Antibody Fv substitutions against a DUF1844 protein

The binder covered a largely helical surface, with a mixture of nonpolar and charged side chains, on a DUF1844 domain-containing protein from a Planctomycetota bacterium. All structures and binding effects here were predicted rather than measured, and they may be mistaken.

Target sequence, possibly a single domain: MPEDAQAKAAPEKEPPAGEEEKEMSFEEAVETPEAKFTILVSSLATQVLVSLGQIENPLSKKKEVDLKSARFSIDLLQMLSDKTRGNLTDIEKRYLDGVLYRLRMGYVEASK

Starting Fv: VH: EVQLVESGGGLVQPGGSLRLSCAASGFKLEDDDFVWVRQAPGKGLEWVAFIFPVLGLKYYADTMKGRFTISRDNSKNTLYLQMNSLRAEDTAVYYCTREYGPNPDESVWGQGTLVTVSS VL: DIQMTQSPSSLSASVGDRVTITCSASSSVSDVYWYQQKPGKSPKPWIYRTSNLASGVPSRFSGSGSGTDFTLTISSLQPEDFATYYCQHISGSTWTFGQGTKVEIK

Predicted complex (target, then binder):
Amino acid sequence: MPEDAQAKAAPEKEPPAGEEEKEMSFEEAVETPEAKFTILVSSLATQVLVSLGQIENPLSKKKEVDLKSARFSIDLLQMLSDKTRGNLTDIEKRYLDGVLYRLRMGYVEASK
Amino acid sequence: EVQLVESGGGLVQPGGSLRLSCAASGFKLEDDDFVWVRQAPGKGLEWVAFIFPVLGLKYYADTMKGRFTISRDNSKNTLYLQMNSLRAEDTAVYYCTREYGPNPDESVWGQGTLVTVSS
Amino acid sequence: DIQMTQSPSSLSASVGDRVTITCSASSSVSDVYWYQQKPGKSPKPWIYRTSNLASGVPSRFSGSGSGTDFTLTISSLQPEDFATYYCQHISGSTWTFGQGTKVEIK
């Protein structure tokens, strides 16, 4: 929110130094982000990246490959694409298509 | 017309810090993925960092080891790269770019900003 | 992770020559991207998904390959083609570039 959570109208001079690989560190005094389609897509993309071993699993703190979970999460993104056909802005469609492409490439590589 | 313009480069001593900015115009920064790429003089391109639209989702090349932090301020439509504990090997032109997946015709690159780390 | 190795590192050629640049991946990849970069300028997308020309790229350029071996070919080199060319692989959230091939005037 972060936790402090949101981008701000308030003039923040500088982001806080170097604290955070975990998540929201320099934006702790942040507003709640607007719910947007690209936020949902990027959240699901993160689940795929964790399952492909490109990002540490937050529980184990290790990079681990779980191809079944990766495929499942990619299939969820594909289902979103199908259910939203004809109802996305150009920006949203290009973002979802681009994410799906990159994640599928990562899946193919991890499944050698 | 869409543009990205980097700024904030300059001369800094080893161990110092510098914050790069990447101002977007013609589109909302909050809707896309962004990447910082650097290029040392006479050398090739090196991926540095990636940020998603979801707050707190950002990733770094292993060589940055917690020294660099990517962020965005959506109210200013600006992406940042905070660089700490700078070393001579961080000397490079730094580019910001918009990731666009399988068809990079719609990718956007800034012109770059030079960071020189020297005594 | 996958490494991308370009060959040659540099070459000298005359206007009108046929030029071929190769990009080898350390393990099989689905696609490769190519960028053109001129001195003092940012990289430009040139070829995407192995064989598709980016908008505005002349038809004398072509890309091909599969598995671990990919090529960029210029059928008849023109003065404006003297530049450095980079291949790239994208996987998930990571980008990997080849070291570049500089094409110079002979």

Numbering ran sequentially along each chain, and VH and VL mark the binder's residues. Each variant was made from and compared with the incumbent, the best design so far.

The first variant combined VH Tyr59 to Ile with VL Gly92 to Phe. Predicted binding was stronger, and it became the incumbent. The glycine had made a backbone hydrogen bond with target Arg102, whereas the phenylalanine lay against target Ala45, Leu49, Val99, Arg102 and Leu103. VH Ile59 kept the tyrosine's contact with target Ile55. The pose shifted, and VH Phe52 left target Ser42, Ala45 and Leu49. Covering a mostly nonpolar patch with the new ring plausibly helped, although neither substitution was tried alone.

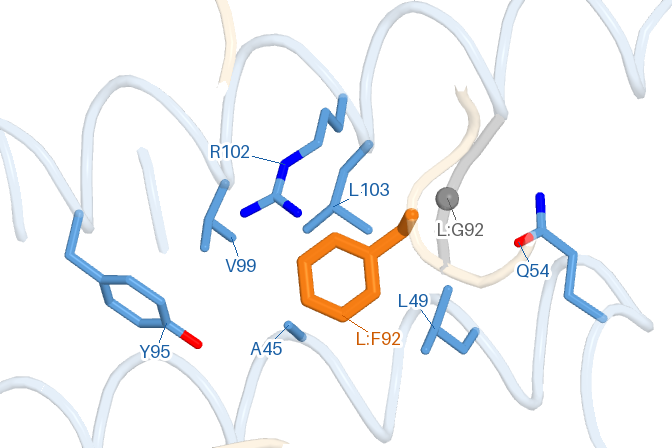
VL Gly92 to Phe, with the old residue in gray, the new one in orange, and target residues including Leu49, Val99 and Arg102 in blue. Throughout, dashed lines are the polar contacts of just the one model drawn; a bond that most other predictions lack is treated as absent in the text.

VL His89 to Tyr gave weaker predicted binding and was dropped. Both side chains hydrogen-bonded to target Glu109, and the tyrosine also pressed against it. In the shifted pose, VL Ser28 gained a backbone hydrogen bond to target Lys112. These added contacts did not explain the decline.

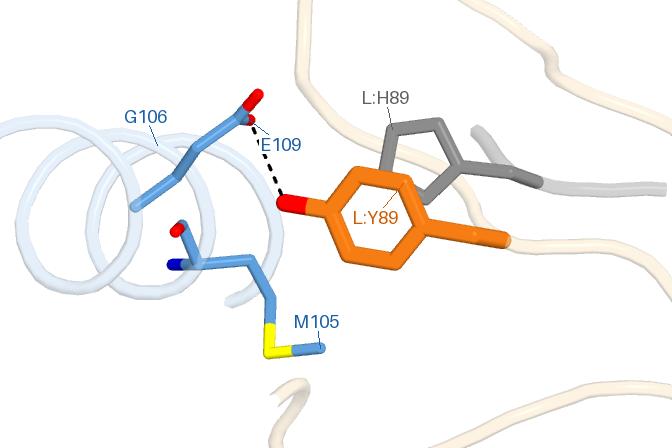
VL His89 to Tyr beside target Met105, Gly106 and Glu109.

With VL Ser30 to Arg, predicted binding was far weaker, so the serine stayed. It had rested against target Met105, while the long, charged arginine found no lasting partner. The pose also moved, costing VH Glu30 its salt bridge to target Lys36. The harm may therefore have spread well beyond the substituted loop.

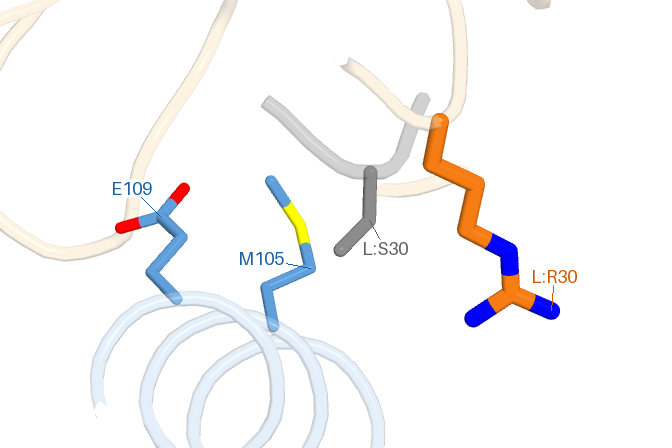
VL Ser30 to Arg with target Met105 and Glu109.

VH Tyr100 to Asp, VH Gly101 to Leu and VL Asp31 to Glu together left predicted binding about the same, and the incumbent stood. VH position 100 had no steady contact before or after. The leucine reached target Tyr95, Gly98 and Arg102, where glycine had held nothing. The glutamate kept the hydrogen bond to target Tyr101 and added packing there and at target Met105. Losses elsewhere, including the contact of VH Asp31 with target Ile91, may have offset these gains.

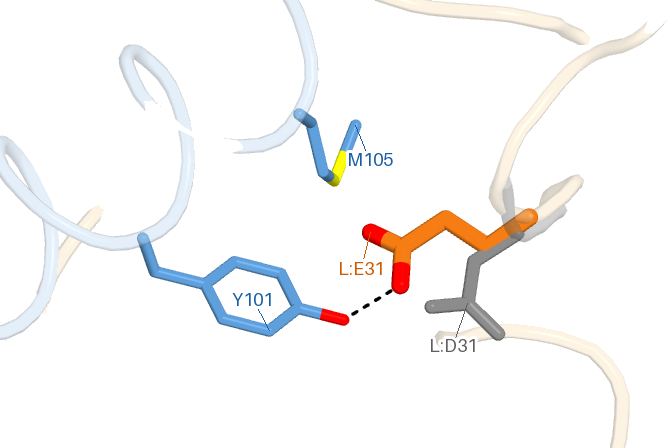
VL Asp31 to Glu near target Tyr101 and Met105.

The next variant carried VH Lys58 to Thr, VH Glu99 to Asp and VL Ser93 to Asn. It was predicted to bind more weakly and was set aside. Neither residue at VH position 58 engaged the target steadily, the aspartate preserved the salt bridge to target Arg102, and the asparagine preserved the hydrogen bond to target Gln54. The pose was different, but the local contacts offered no clear cause.

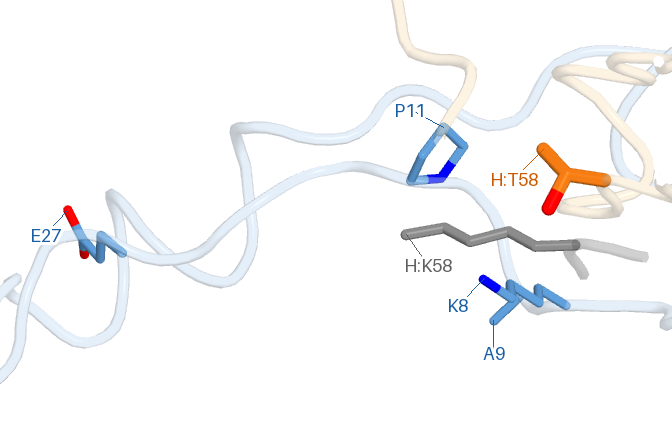
VH Lys58 to Thr with target Lys8, Ala9, Pro11 and Glu27.

VH Pro53 to Tyr, VH Gly56 to Leu and VL Ser30 to Tyr weakened predicted binding and were discarded. The proline had nestled among target Thr38, Ile39, Ser42 and Tyr95. In a different pose, its replacement instead hydrogen-bonded to target Lys36. The leucine, like the glycine, only grazed the target. VL Tyr30 kept target Met105 and added target Val108 and a backbone hydrogen bond to target Glu109, perhaps too little to repay the lost proline packing.

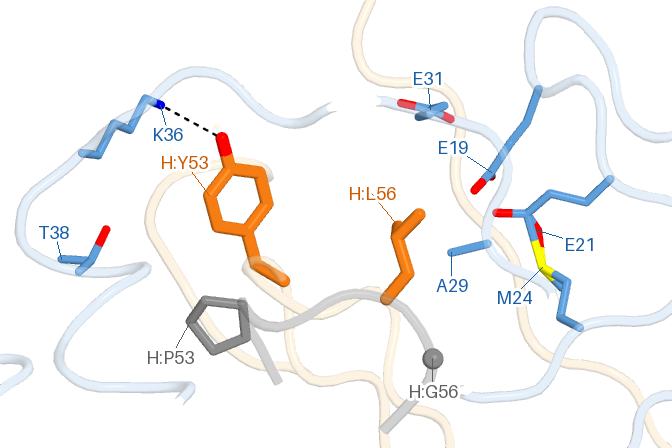
VH Pro53 to Tyr and VH Gly56 to Leu, with target residues including Met24, Ala29, Lys36 and Thr38.

After VL Arg49 to Phe, predicted binding was much weaker, and the arginine was retained. Either side chain lay against target Tyr101, but the pose shifted, separating VH Pro53 from target Ile39 and VL Ser30 from target Met105. Pairing two aromatic rings can look attractive, yet here the stiffer side chain may have disturbed the fit elsewhere.

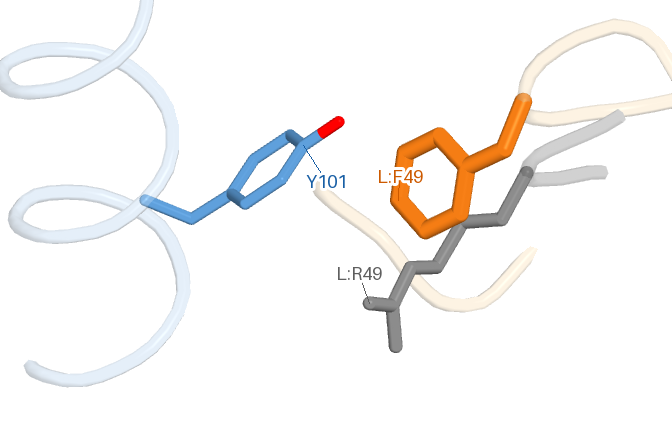
VL Arg49 to Phe next to target Tyr101.

VH Glu30 to Asp made predicted binding far weaker and was rejected. Glutamate had formed a salt bridge with target Lys36, despite sitting near the like-charged target Glu34. Aspartate made no steady contact, probably because it is one methylene shorter. As the pose shifted, VH Asp31 also lost target Ile91 and VH Asp33 lost target Tyr95. Conserving the charge had not conserved the interactions.

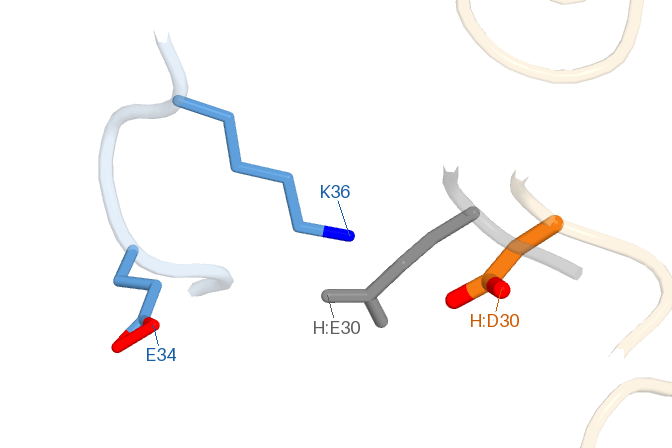
VH Glu30 to Asp with target Glu34 and Lys36.

Pairing VL Val29 to Thr with VL Ser93 to Gln led to weaker predicted binding, so neither was kept. Threonine, like valine, only brushed target Glu109. Glutamine maintained the hydrogen bond to target Gln54 and added packing against it. The pose shifted, but no lost contact accounted for the result.

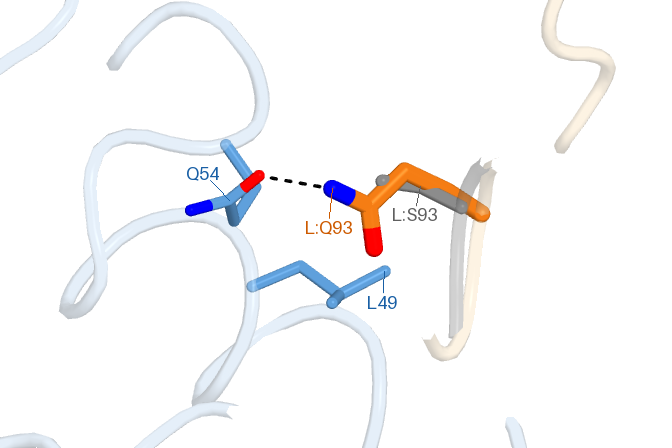
VL Ser93 to Gln beside target Leu49 and Gln54.

Another variant joined VH Asp32 to Tyr, VH Val54 to Ile and VL Ile90 to Arg. Predicted binding came out weaker, leaving the incumbent in place. The tyrosine gave up a salt bridge to target Arg94. VH Ile54 touched target Thr38 in place of target Ser42 and Ser43, losing a backbone hydrogen bond. VL Arg90 put a positive charge near target Arg102, against which isoleucine had packed. Any of these could have contributed.

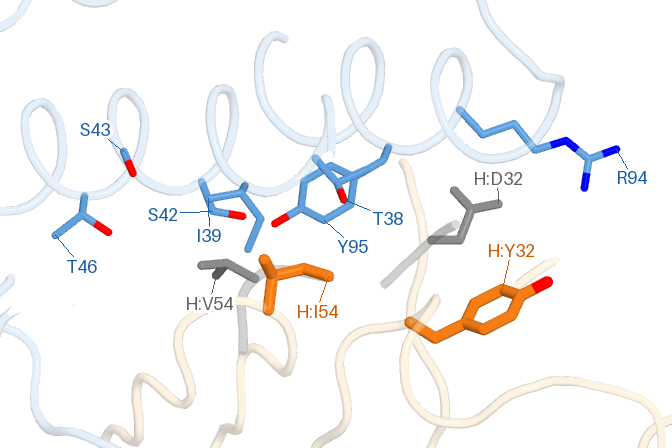
VH Val54 to Ile and VH Asp32 to Tyr, with target residues including Thr38, Ser42, Ser43 and Arg94.

With VH Pro53 to Asn, VH Arg98 to Tyr and VL Asp31 to Asn, predicted binding was essentially unchanged, and none was carried forward. VH Asn53 kept the proline's neighbours except target Ile39, and VL Asn31 still hydrogen-bonded to target Tyr101. VH Tyr98 made no steady contact but removed a positive charge near target Arg94. Elsewhere, VH Tyr100 gained packing while VH Asp32 and VH Asp33 lost their salt bridges, suggesting a roughly even trade.

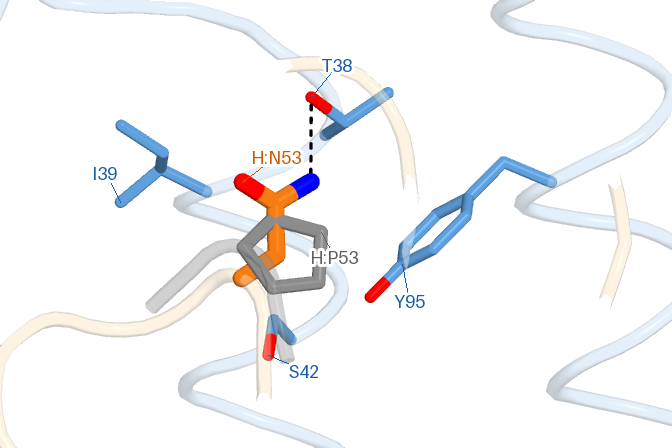
VH Pro53 to Asn among target Thr38, Ile39, Ser42 and Tyr95.

VH Asp31 to Tyr, VH Glu106 to Asn and VL Asp31 to Glu came next. Predicted binding was far stronger, and this variant became the incumbent. At VH position 31, aspartate had bridged to target Lys36 and touched target Ile91, whereas tyrosine spread across target Thr38, Ile91 and Tyr95. VH Asn106 surrendered a salt bridge and only skimmed target Arg94, while VL Glu31 kept the hydrogen bond to target Tyr101. The Fv adopted a different pose. Broader aromatic packing may have outweighed the lost charge pairs, but this variant alone could not apportion the gain.

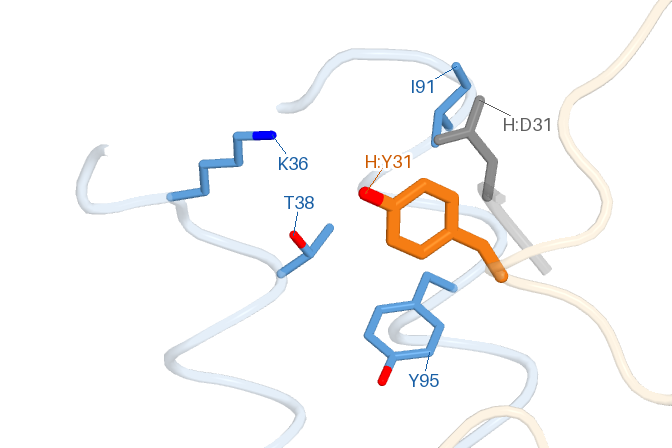
VH Asp31 to Tyr with target Lys36, Thr38, Ile91 and Tyr95.

VH Leu55 to Ile made no appreciable difference to predicted binding, and leucine remained. With a shift in pose, contact moved from target Thr46 to target Leu49 and Ile55. One modest packing arrangement apparently replaced another of similar worth.

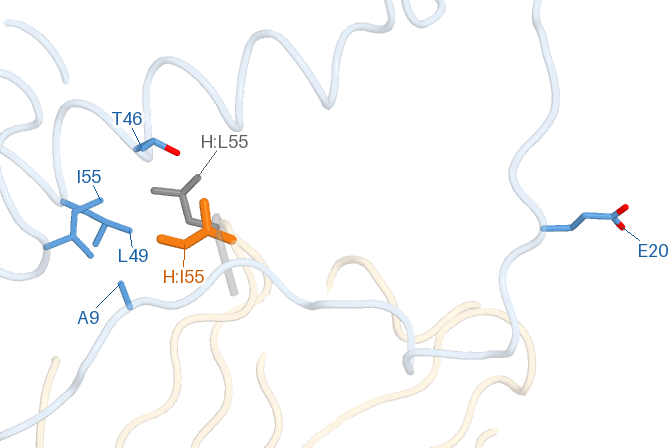
VH Leu55 to Ile, with target residues including Thr46, Leu49 and Ile55.

Changing VH Tyr31 to Asn left predicted binding far weaker, so the tyrosine stayed. The smaller, polar asparagine held on to target Ile91 but lost target Thr38 and Tyr95, and the pose changed. This single substitution supported the inference that the broad ring helped anchor the incumbent.

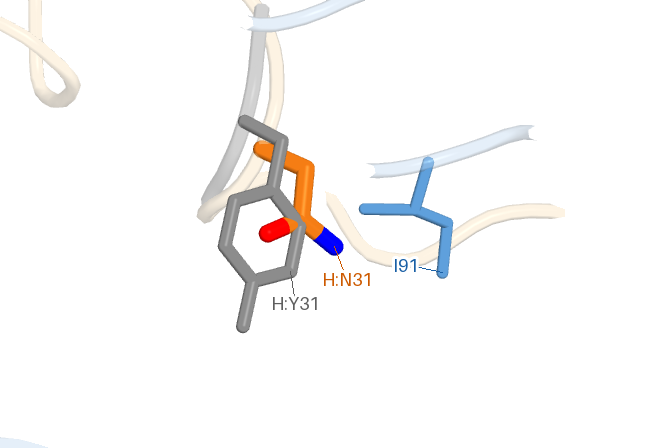
VH Tyr31 to Asn near target Ile91, with the old binder laid onto the new pose.

VH Gly101 to Leu was then tried alone. It strengthened predicted binding and joined the incumbent. Glycine had scarcely reached target Tyr101, while leucine settled against both that ring and target Met105, plausibly burying more nonpolar surface. In the shifted pose, VL Ser91 gained a hydrogen bond to target Glu109 and VL Tyr33 lost one to target Tyr101. The same leucine had met other target residues in the earlier neutral variant, so its value probably depended on the pose and the accompanying substitutions.

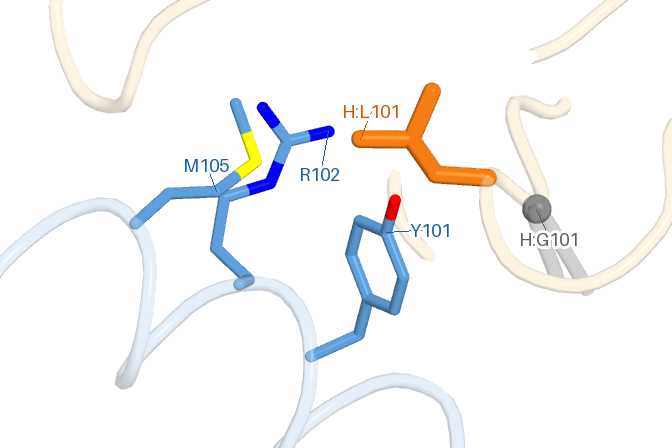
VH Gly101 to Leu beside target Tyr101, Arg102 and Met105.

For VH Lys28 to Asp, VL Phe92 to Met and VL Trp95 to Ser, predicted binding stayed about level, and the incumbent was kept. VH position 28 remained at the fringe of target Arg94 despite the charge reversal, and the serine lost only a glancing contact with target Arg102. Methionine let go of target Leu49 and Gln54 but retained target Arg102, Gly106 and the backbone hydrogen bond to Glu109. A long nonpolar side chain seemed able to do much of the ring's work.

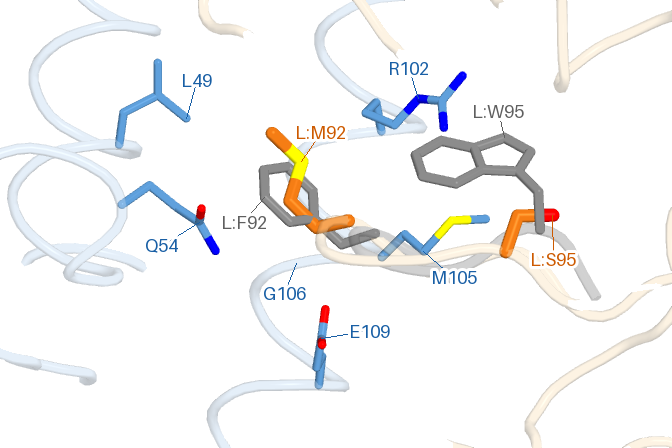
VL Phe92 to Met and VL Trp95 to Ser, with target residues including Leu49, Arg102, Gly106 and Glu109.

A variant with VH Phe50 to Leu, VH Phe52 to Trp and VL Arg49 to Asp had weaker predicted binding and was not adopted. Tryptophan covered the same target Leu49, Val99, Arg102 and Leu103 as phenylalanine. However, the leucine largely withdrew from target Arg102, and the aspartate from target Tyr101. VH Val54, Leu55 and Leu57 also lost contacts, so looser packing at several sites was a likely cause.

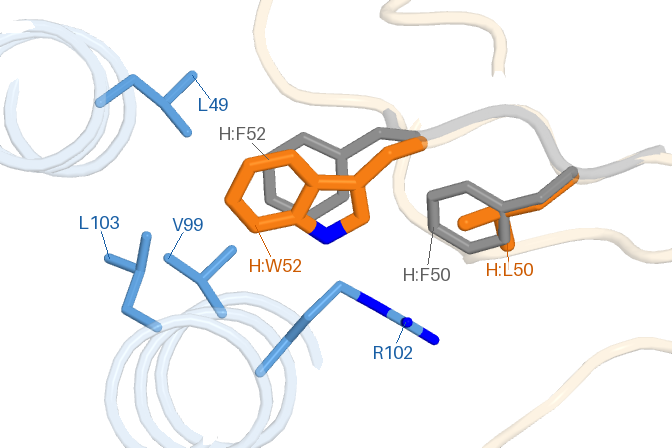
VH Phe52 to Trp and VH Phe50 to Leu near target Leu49, Val99, Arg102 and Leu103, with the old binder laid onto the new pose.

VH Leu57 to Phe together with VL Phe92 to Val produced far weaker predicted binding, and the incumbent held. VH Phe57 kept target Leu49 and added target Ile55. The valine lost target Leu49 and the backbone hydrogen bond to target Glu109, which methionine had preserved. The pose shifted, taking VH Tyr31 off target Tyr95 and VH Phe52 off target Leu103. Short, branched valine may have fitted poorly, though its effect could not be separated from that of VH Phe57.

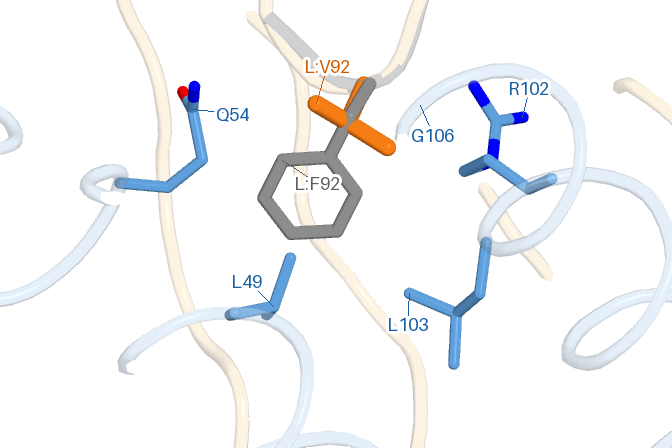
VL Phe92 to Val near target residues including Leu49, Gln54, Arg102 and Gly106, with the old binder laid onto the new pose.

The best design overall carried VH Asp31 to Tyr, VH Tyr59 to Ile, VH Gly101 to Leu, VH Glu106 to Asn, VL Asp31 to Glu and VL Gly92 to Phe. Its predicted binding was far stronger than that of the starting Fv, and its interface was modelled with confidence.

Final Fv: VH: EVQLVESGGGLVQPGGSLRLSCAASGFKLEYDDFVWVRQAPGKGLEWVAFIFPVLGLKIYADTMKGRFTISRDNSKNTLYLQMNSLRAEDTAVYYCTREYLPNPDNSVWGQGTLVTVSS VL: DIQMTQSPSSLSASVGDRVTITCSASSSVSEVYWYQQKPGKSPKPWIYRTSNLASGVPSRFSGSGSGTDFTLTISSLQPEDFATYYCQHISFSTWTFGQGTKVEIK

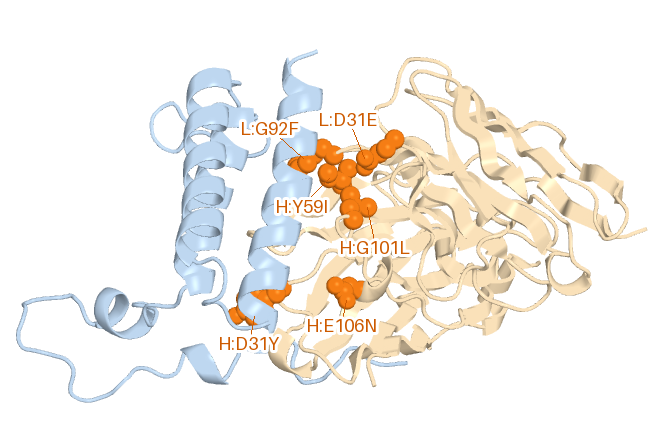
The whole final complex, with the target in pale blue, the binder in pale orange, and side chains that differ from the start as orange spheres.

Overall, the predictions favored substantial aromatic or nonpolar side chains against the target's helices. The clearest evidence was for tyrosine at VH position 31, over target Thr38, Ile91 and Tyr95, and leucine at VH position 101, over target Tyr101 and Met105. Combined substitutions also pointed to phenylalanine or methionine at VL position 92, against target Arg102 and Gly106. In the final model, VH Phe52 and Val54 covered the patch around target Leu49 and Val99, and VH Phe50 lay against target Arg102.

Around that packing, the favored design placed matching polar groups. VH Asp32 paired with target Arg94, and VH Asp33 and Glu99 with target Arg102. VL Glu31 hydrogen-bonded to target Tyr101, and VL Ser91 and Ser93 to target Glu109.

The predictions disfavored asparagine at VH position 31, arginine at VL position 30, tyrosine at VL position 89 and phenylalanine in place of VL Arg49, as well as shortening VH Glu30 while it reached target Lys36. Less certainly, they argued against valine at VL position 92 and a positive charge beside target Arg102. Extra local contacts often brought no predicted gain, so a substitution was best judged by what happened across the whole interface.